# Fitting a two-helix minibinder to a PadR family regulator

The target, a PadR family transcriptional regulator from Alphaproteobacteria, offered a surface where leucine, isoleucine and methionine lay among charged and hydroxyl-bearing side chains. A binder had to cover the greasy patches while compensating polar groups for any water they lost.

Target sequence: MYSDRTLIPTEVIRLCALGTLTLAPMTYAELARAVRAFTGRLSGPSLDMMGTSIELLRTEGLIEADTSGEEGAEATLRLTAVGETELRDLLTANLRNTLDDLSRIVFALKLRFLHVLEPAVAREQVDRLIKISNTDKTRRADTKARYGHEPGHFGAWLDADIDRAQDRVAWLTALKERI

Starting binder, 71 residues: SERIEREKQRLVAEYRAANDPLRAQYHKVEDAKGDPDTSDEELRRLKREYDALEAEILAVLRELRRLAEQQ

Modelled complex:
């Protein structure tokens, strides 16, 4: 069960790939490109050094080629029932207390694919997002306490940063109420 | 071919066996980053061990992709 652990880079790519297939049927090349595009926008260069092995997912029985025509690399892929179960399990993963590059991607992927979860499970994941968002706000407040009295403009920047963090928590709270 | 599919299943098993040590080492590195008592030398050592484990998994994934391309 992923709920007791945080995801490592290979597992984040797995989550992104499985979730992406819920949006549209795709070929091998299209899926690989979509995963690289999304993770690259959020993490910068380091995560996109991890190759996506779509063949791993097929060989594990998590995805399969559509039986309706095309073969080989041109076949359109879809999730299997086992793949859907894996996706839901990956979406329950824990988040580390610090919003590093990897945890930011997991944060985004949880929101991107939250709708595939049962409502009670989805609310639990939003609670995790709220928790890390509050931790982040507290860290910004601590930084302000340490450096906010200096004569430059960093203190004022941190005030704005803290306001934005509060808005994020409010947005997530409202999302939870709508689930 | 059936032989190629059996080799792919062997590679999946290899991936699964390697993933648990990789996860454990990932968390050792992340915990060390947050620990002020961890020296720079120790952090570099932990990262090197992670990189070696990651390289093993990436090699498995590359071979799996290579086999897929033979079909």
């Amino acid at each position: 069960m992923y709920s007791d652990r945080t995801l490592i880079p290979t597992e984040v790519i797995r989550l992104c790939a499985l979730g992406t297939l819920t949006l549209a049927p795709m070929t091998y090349a299209e899926l690989a490109r979509a995963v690289r595009a999304f993770t690259g926008r959020l993490s910068g260069p380091s995560l996109d050094m991890m190759g996506t092995s779509i063949e791993l997912l097929r060989t594990e029985g998590l995805i399969e080629a559509d039986t309706s025509g095309e073969e080989g690399a041109e076949a359109t892929l879809r999730l299997t029932a086992v793949g859907e179960t894996e996706l839901r399990d990956l979406l329950t993963a824990n988040l580390r207390n610090t919003l590093d590059d990897l945890s930011r991607i997991v944060f985004a992927l949880k929101l991107r694919f939250l709708h595939v979860l049962e409502p009670a499970v989805a609310r639990e994941q939003v609670d995790r997002l709220i928790k890390i968002s509050n931790t982040d706000k507290t860290r910004r407040a601590d930084t302000k306490a340490r450096y906010g009295h200096e004569p430059g403009h960093f203190g004022a920047w941190l005030d704005a940063d803290i306001d934005r963090a509060q808005d994020r928590v409010a947005w997530l709270t409202a999302l939870k109420e709508r689930i | 071919s059936e032989r190629i599919e059996r080799e792919k299943q062997r590679l999946v098993a290899e991936y699964r066996a390697a993933n648990d040590p990789l996860r454990a080492q990932y968390h050792k590195v992340e915990d060390a980053k947050g620990d002020p008592d961890t020296s720079d030398e120790e952090l570099r050592r932990l990262k090197r061990e992670y990189d070696a484990l990651e390289a093993e998994i990436l090699a498995v994934l590359r071979e799996l992709r290579r086999l897929a391309e033979q079909q």

All structures and binding effects described here were computed, and none was measured. Each candidate added a mutation to the working design, the best sequence up to that point, and was compared with it.

## 1. K8R

The complex with the K8R variant was predicted to be far weaker than the starting one. In the binder's first helix, K8 had rested against target E55 and T59 and formed a salt bridge with E55. Arginine kept the bridge and stayed near the like-charged target R58, but lost the packing. Its broad guanidinium group probably fitted less well, so conserving charge was not enough.

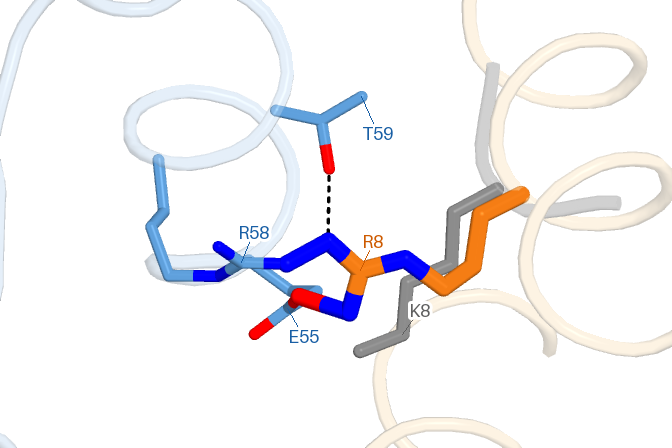
K8R beside target E55, R58 and T59, with the old side chain gray, the new one orange and target residues blue. Dashes in these pictures mark polar contacts in a single prediction; the text goes by what most predictions agree on, which may be fewer bonds.

## 2. E30R

With E30R, predicted affinity stayed about where it was. Binder E30, in the first helix, had touched target R96 while lying near the like-charged D100. Arginine kept the contact and exchanged one potential repulsion for another, now with R96.

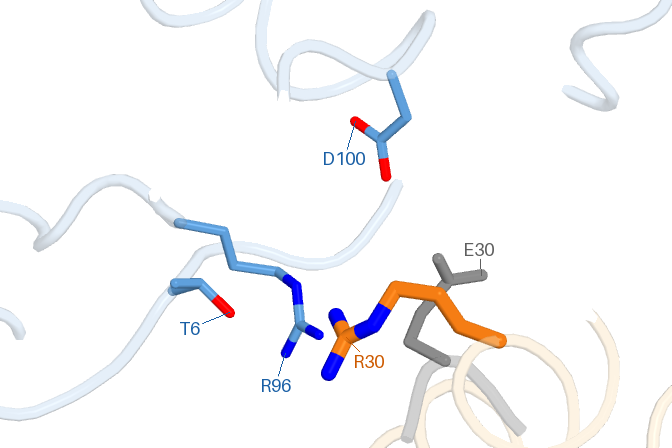
E30R with target T6, R96 and D100.

## 3. E30N

The E30N variant showed essentially unchanged binding in the model. Neutral asparagine still touched target R96 and removed the like-charge pairing with D100, which suggested that this repulsion had cost little.

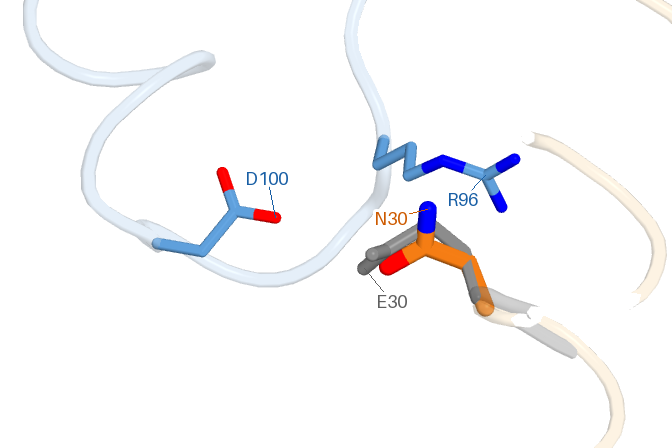
E30N with target R96 and D100.

## 4. L61S

The L61S variant was predicted to bind less tightly. From the binder's second helix, L61 had nestled against target S53 and L56, whereas serine reached only T52. A small polar side chain probably could not replace leucine's nonpolar cover over L56.

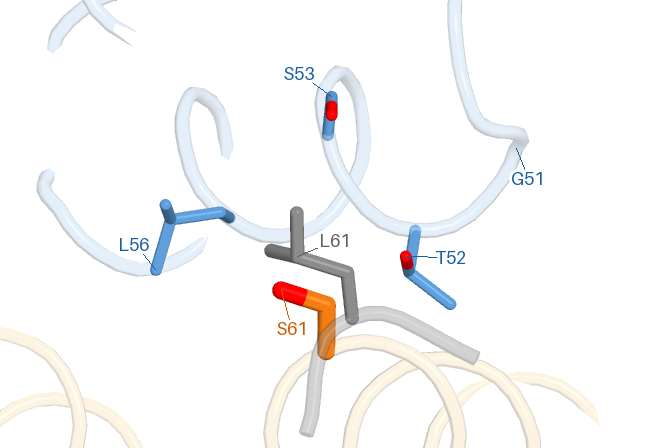
L61S with target G51, T52, S53 and L56.

## 5. V12K

With V12K, computed affinity fell sharply. Binder V12, in the first helix, had fitted against target L56, T59 and E60. Lysine lost the L56 contact, and the neighboring salt bridge from binder R16 to target E60 disappeared. Despite the nearby acid, this spot seemed to favor a compact hydrophobic residue over a long, charged one.

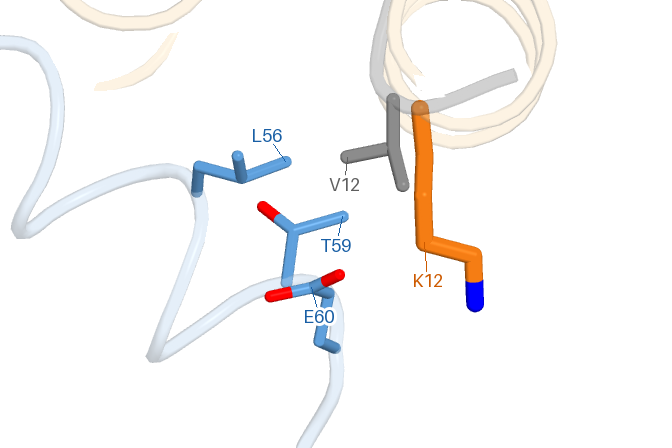
V12K with target L56, T59 and E60.

## 6. R65E

The R65E variant showed improved predicted binding and became the working design. In the binder's second helix, R65 had only grazed target T52. Glutamate settled against target Y28 and S53 and hydrogen-bonded to both, as well as to the backbone of I54 and E55, although binder L64 lost touch with E55.

Backbone NH groups near the start of a helix lack the usual helical partners, and a carboxylate can accept hydrogen bonds from them and from nearby hydroxyls. Such capping of the target helix plausibly explained the gain.

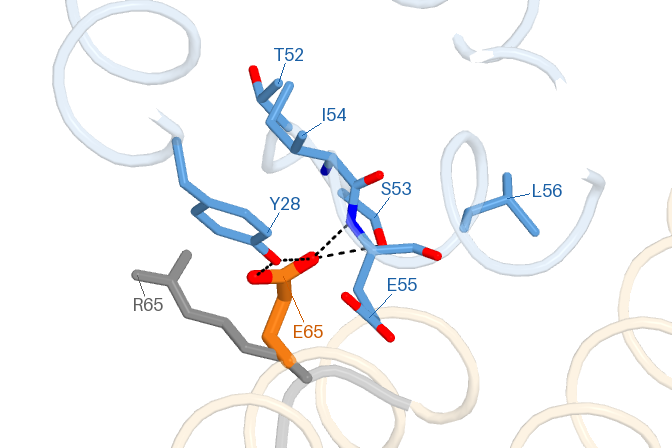
R65E with target Y28, T52, S53, I54, E55 and L56.

## 7. Y50I

The complex with the Y50I variant was predicted to be tighter, and this mutation was carried forward alongside R65E. In the second helix, Y50 had merely brushed target P9, and isoleucine made no lasting target contact.

Elsewhere, binder I57 met target T10, and binder E30 gained a salt bridge with target R96 while leaving the vicinity of D100. Binder Y26 lost target L102, and binder H27 lost its hydrogen bond to R96. Removing the ring may have let the binder settle differently, but the contacts gave no clear cause.

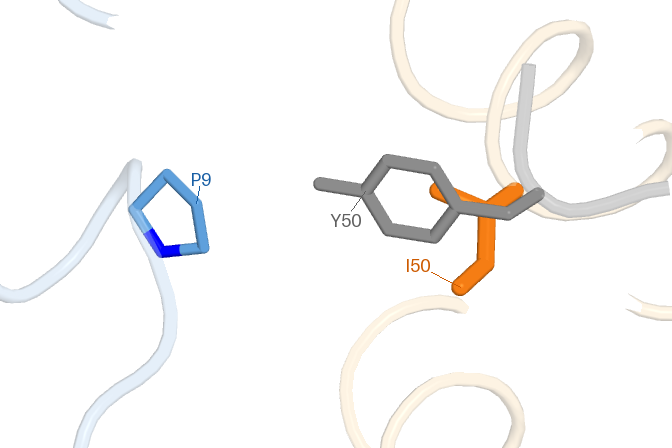
Y50I near target P9.

## 8. E63R

With E63R, modelled affinity hardly moved. Neither side chain at this second-helix position engaged the target steadily, which probably explained why reversing the charge mattered so little.

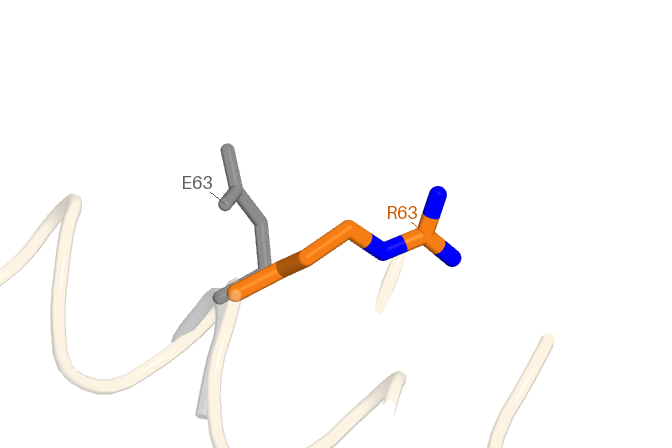
E63R, with no target residue close enough to be drawn.

## 9. R23A

The R23A variant showed about the same predicted binding. Binder R23, in the first helix, had leaned on target I8 and formed a salt bridge with E11. Alanine kept only the I8 contact, while binder H27 gained a hydrogen bond to the backbone of target T6. The bridge may have been worth little, since forming an ion pair means shedding favorable contacts with water.

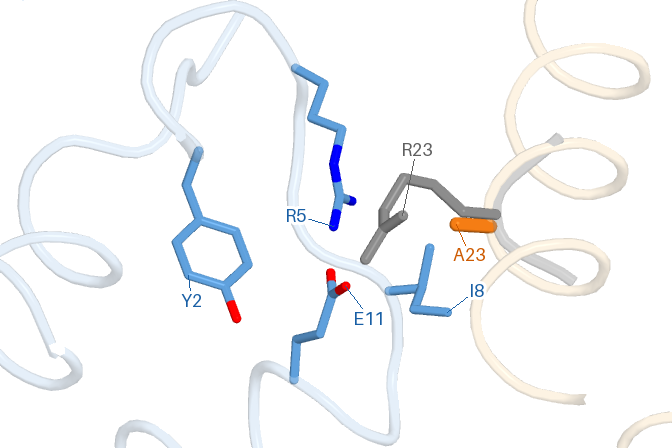
R23A with target Y2, R5, I8 and E11.

## 10. Q9L

The Q9L variant was expected to bind about as tightly as the working design. In the first helix, Q9 had touched target T59 and hydrogen-bonded to its backbone. Leucine preserved only the packing, which apparently sufficed.

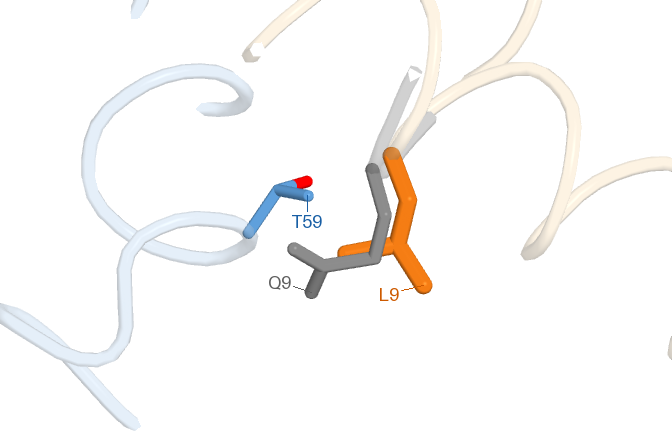
Q9L beside target T59.

## 11. D37R

With D37R, predicted affinity remained much the same. This position lay in the loop between the binder's helices, and neither residue held on to the target. Binder K8 regained contact with target T59 and binder E30 lost its salt bridge with target R96, with no evident net effect.

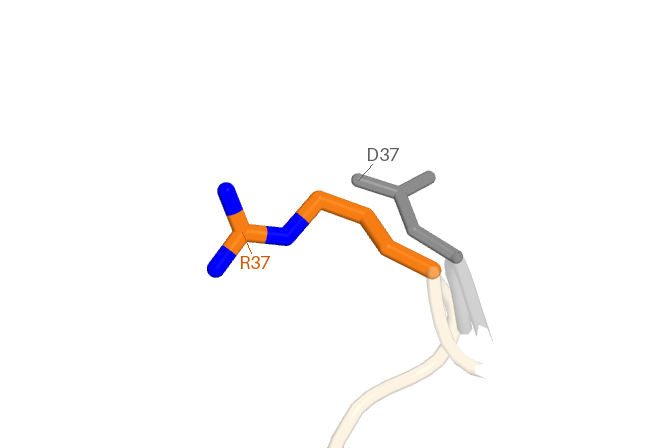
D37R, with no target residue near enough to appear.

## 12. E65I

The E65I variant showed greatly reduced binding in the model. Isoleucine touched only target T52 and could make none of glutamate's hydrogen bonds to target Y28, S53 and the backbone of I54 and E55. Binder K8 and Q9 also lost packing, and added contacts from binder L58 and L64 did not compensate. Together with the original arginine, this suggested that position 65 needed a hydrogen-bond acceptor.

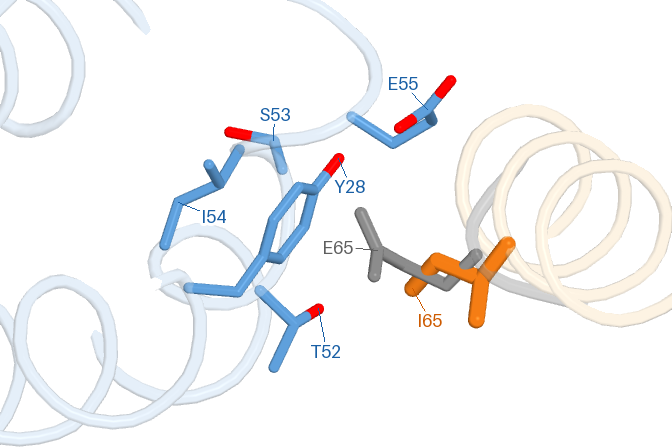
E65I with target Y28, T52, S53, I54 and E55.

## 13. E5Q

The complex with the E5Q variant was predicted to be about as tight as before. Early in the first helix, E5 had formed a salt bridge with target R58 while lying near the like-charged E55. Glutamine only skimmed target T59. Losing an attraction and a repulsion together may have balanced out.

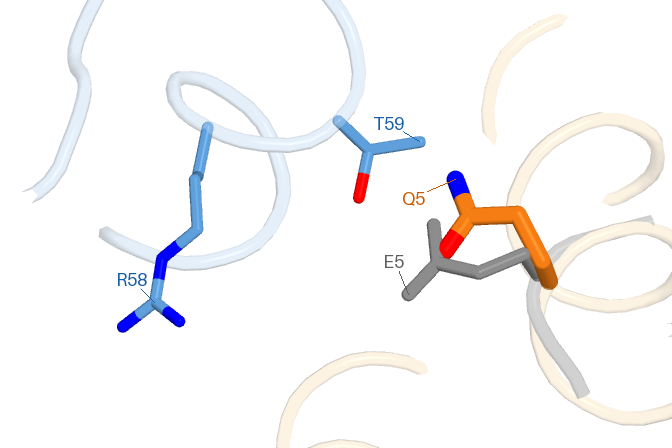
E5Q with target R58 and T59.

## 14. A68Y

With A68Y, computed affinity held roughly steady. Late in the second helix, A68 had touched target E55. Tyrosine kept that contact and also reached target Y28, but binder E65 lost its hydrogen bond to the E55 backbone. That disturbance may have offset the extra packing.

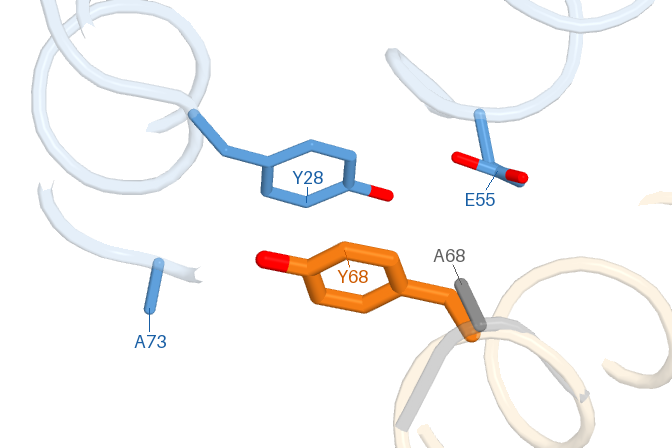
A68Y with target Y28, E55 and A73.

## 15. R16Q

The R16Q variant showed little change in predicted binding. At this first-helix position, a salt bridge with target E60 became a hydrogen bond, so a neutral polar partner appeared adequate.

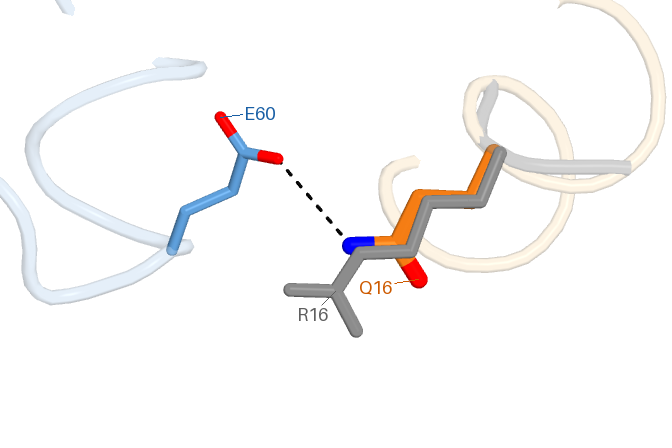
R16Q beside target E60.

## 16. E30Q

The E30Q variant was modelled as binding about as tightly as the working design. Glutamine stayed against target R96 but gave up the salt bridge that had appeared with Y50I. That bridge was therefore unlikely to account for the earlier gain by itself.

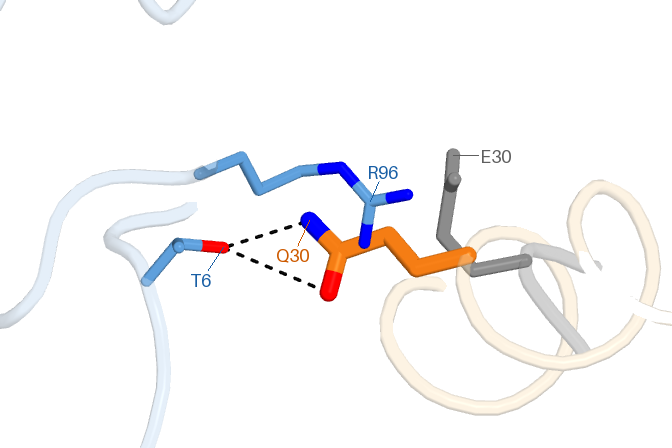
E30Q with target T6 and R96.

## What the target wanted from a binder

The best design carried R65E and Y50I. It was predicted to bind far better than the starting binder, with a confidently modelled interface.

Final sequence: SERIEREKQRLVAEYRAANDPLRAQYHKVEDAKGDPDTSDEELRRLKREIDALEAEILAVLRELERLAEQQ

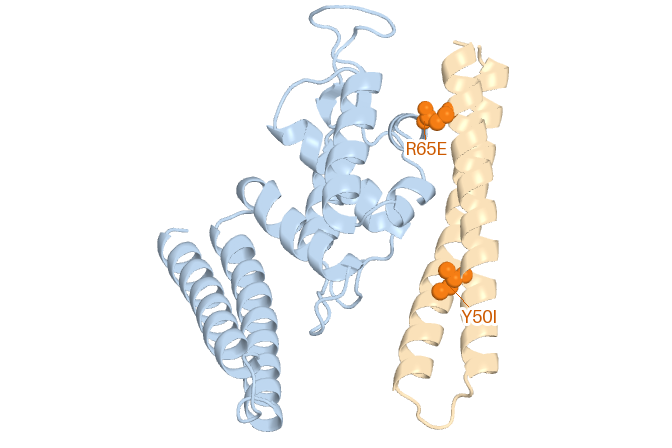
The final complex, with the target pale blue, the binder pale orange and the side chains that differ from the start as orange spheres.

The predictions favored a binder anchored along target residues 53 to 60. They called for glutamate at binder position 65, accepting hydrogen bonds from target Y28, S53 and the nearby backbone. Hydrophobic V12 and L61 suited target L56, and lysine at position 8 suited target E55. Isoleucine was preferred to tyrosine at position 50, apparently for indirect reasons. Binder Y15, L22, Y26 and L64 also contacted the target but went untested.

Binder positions 5, 9, 16, 23, 30, 37, 63 and 68 tolerated the individual substitutions tried, even when a salt bridge was lost. The predictions argued against arginine at position 8, a long charged residue at 12, a small polar one at 61, and a side chain unable to accept hydrogen bonds at 65.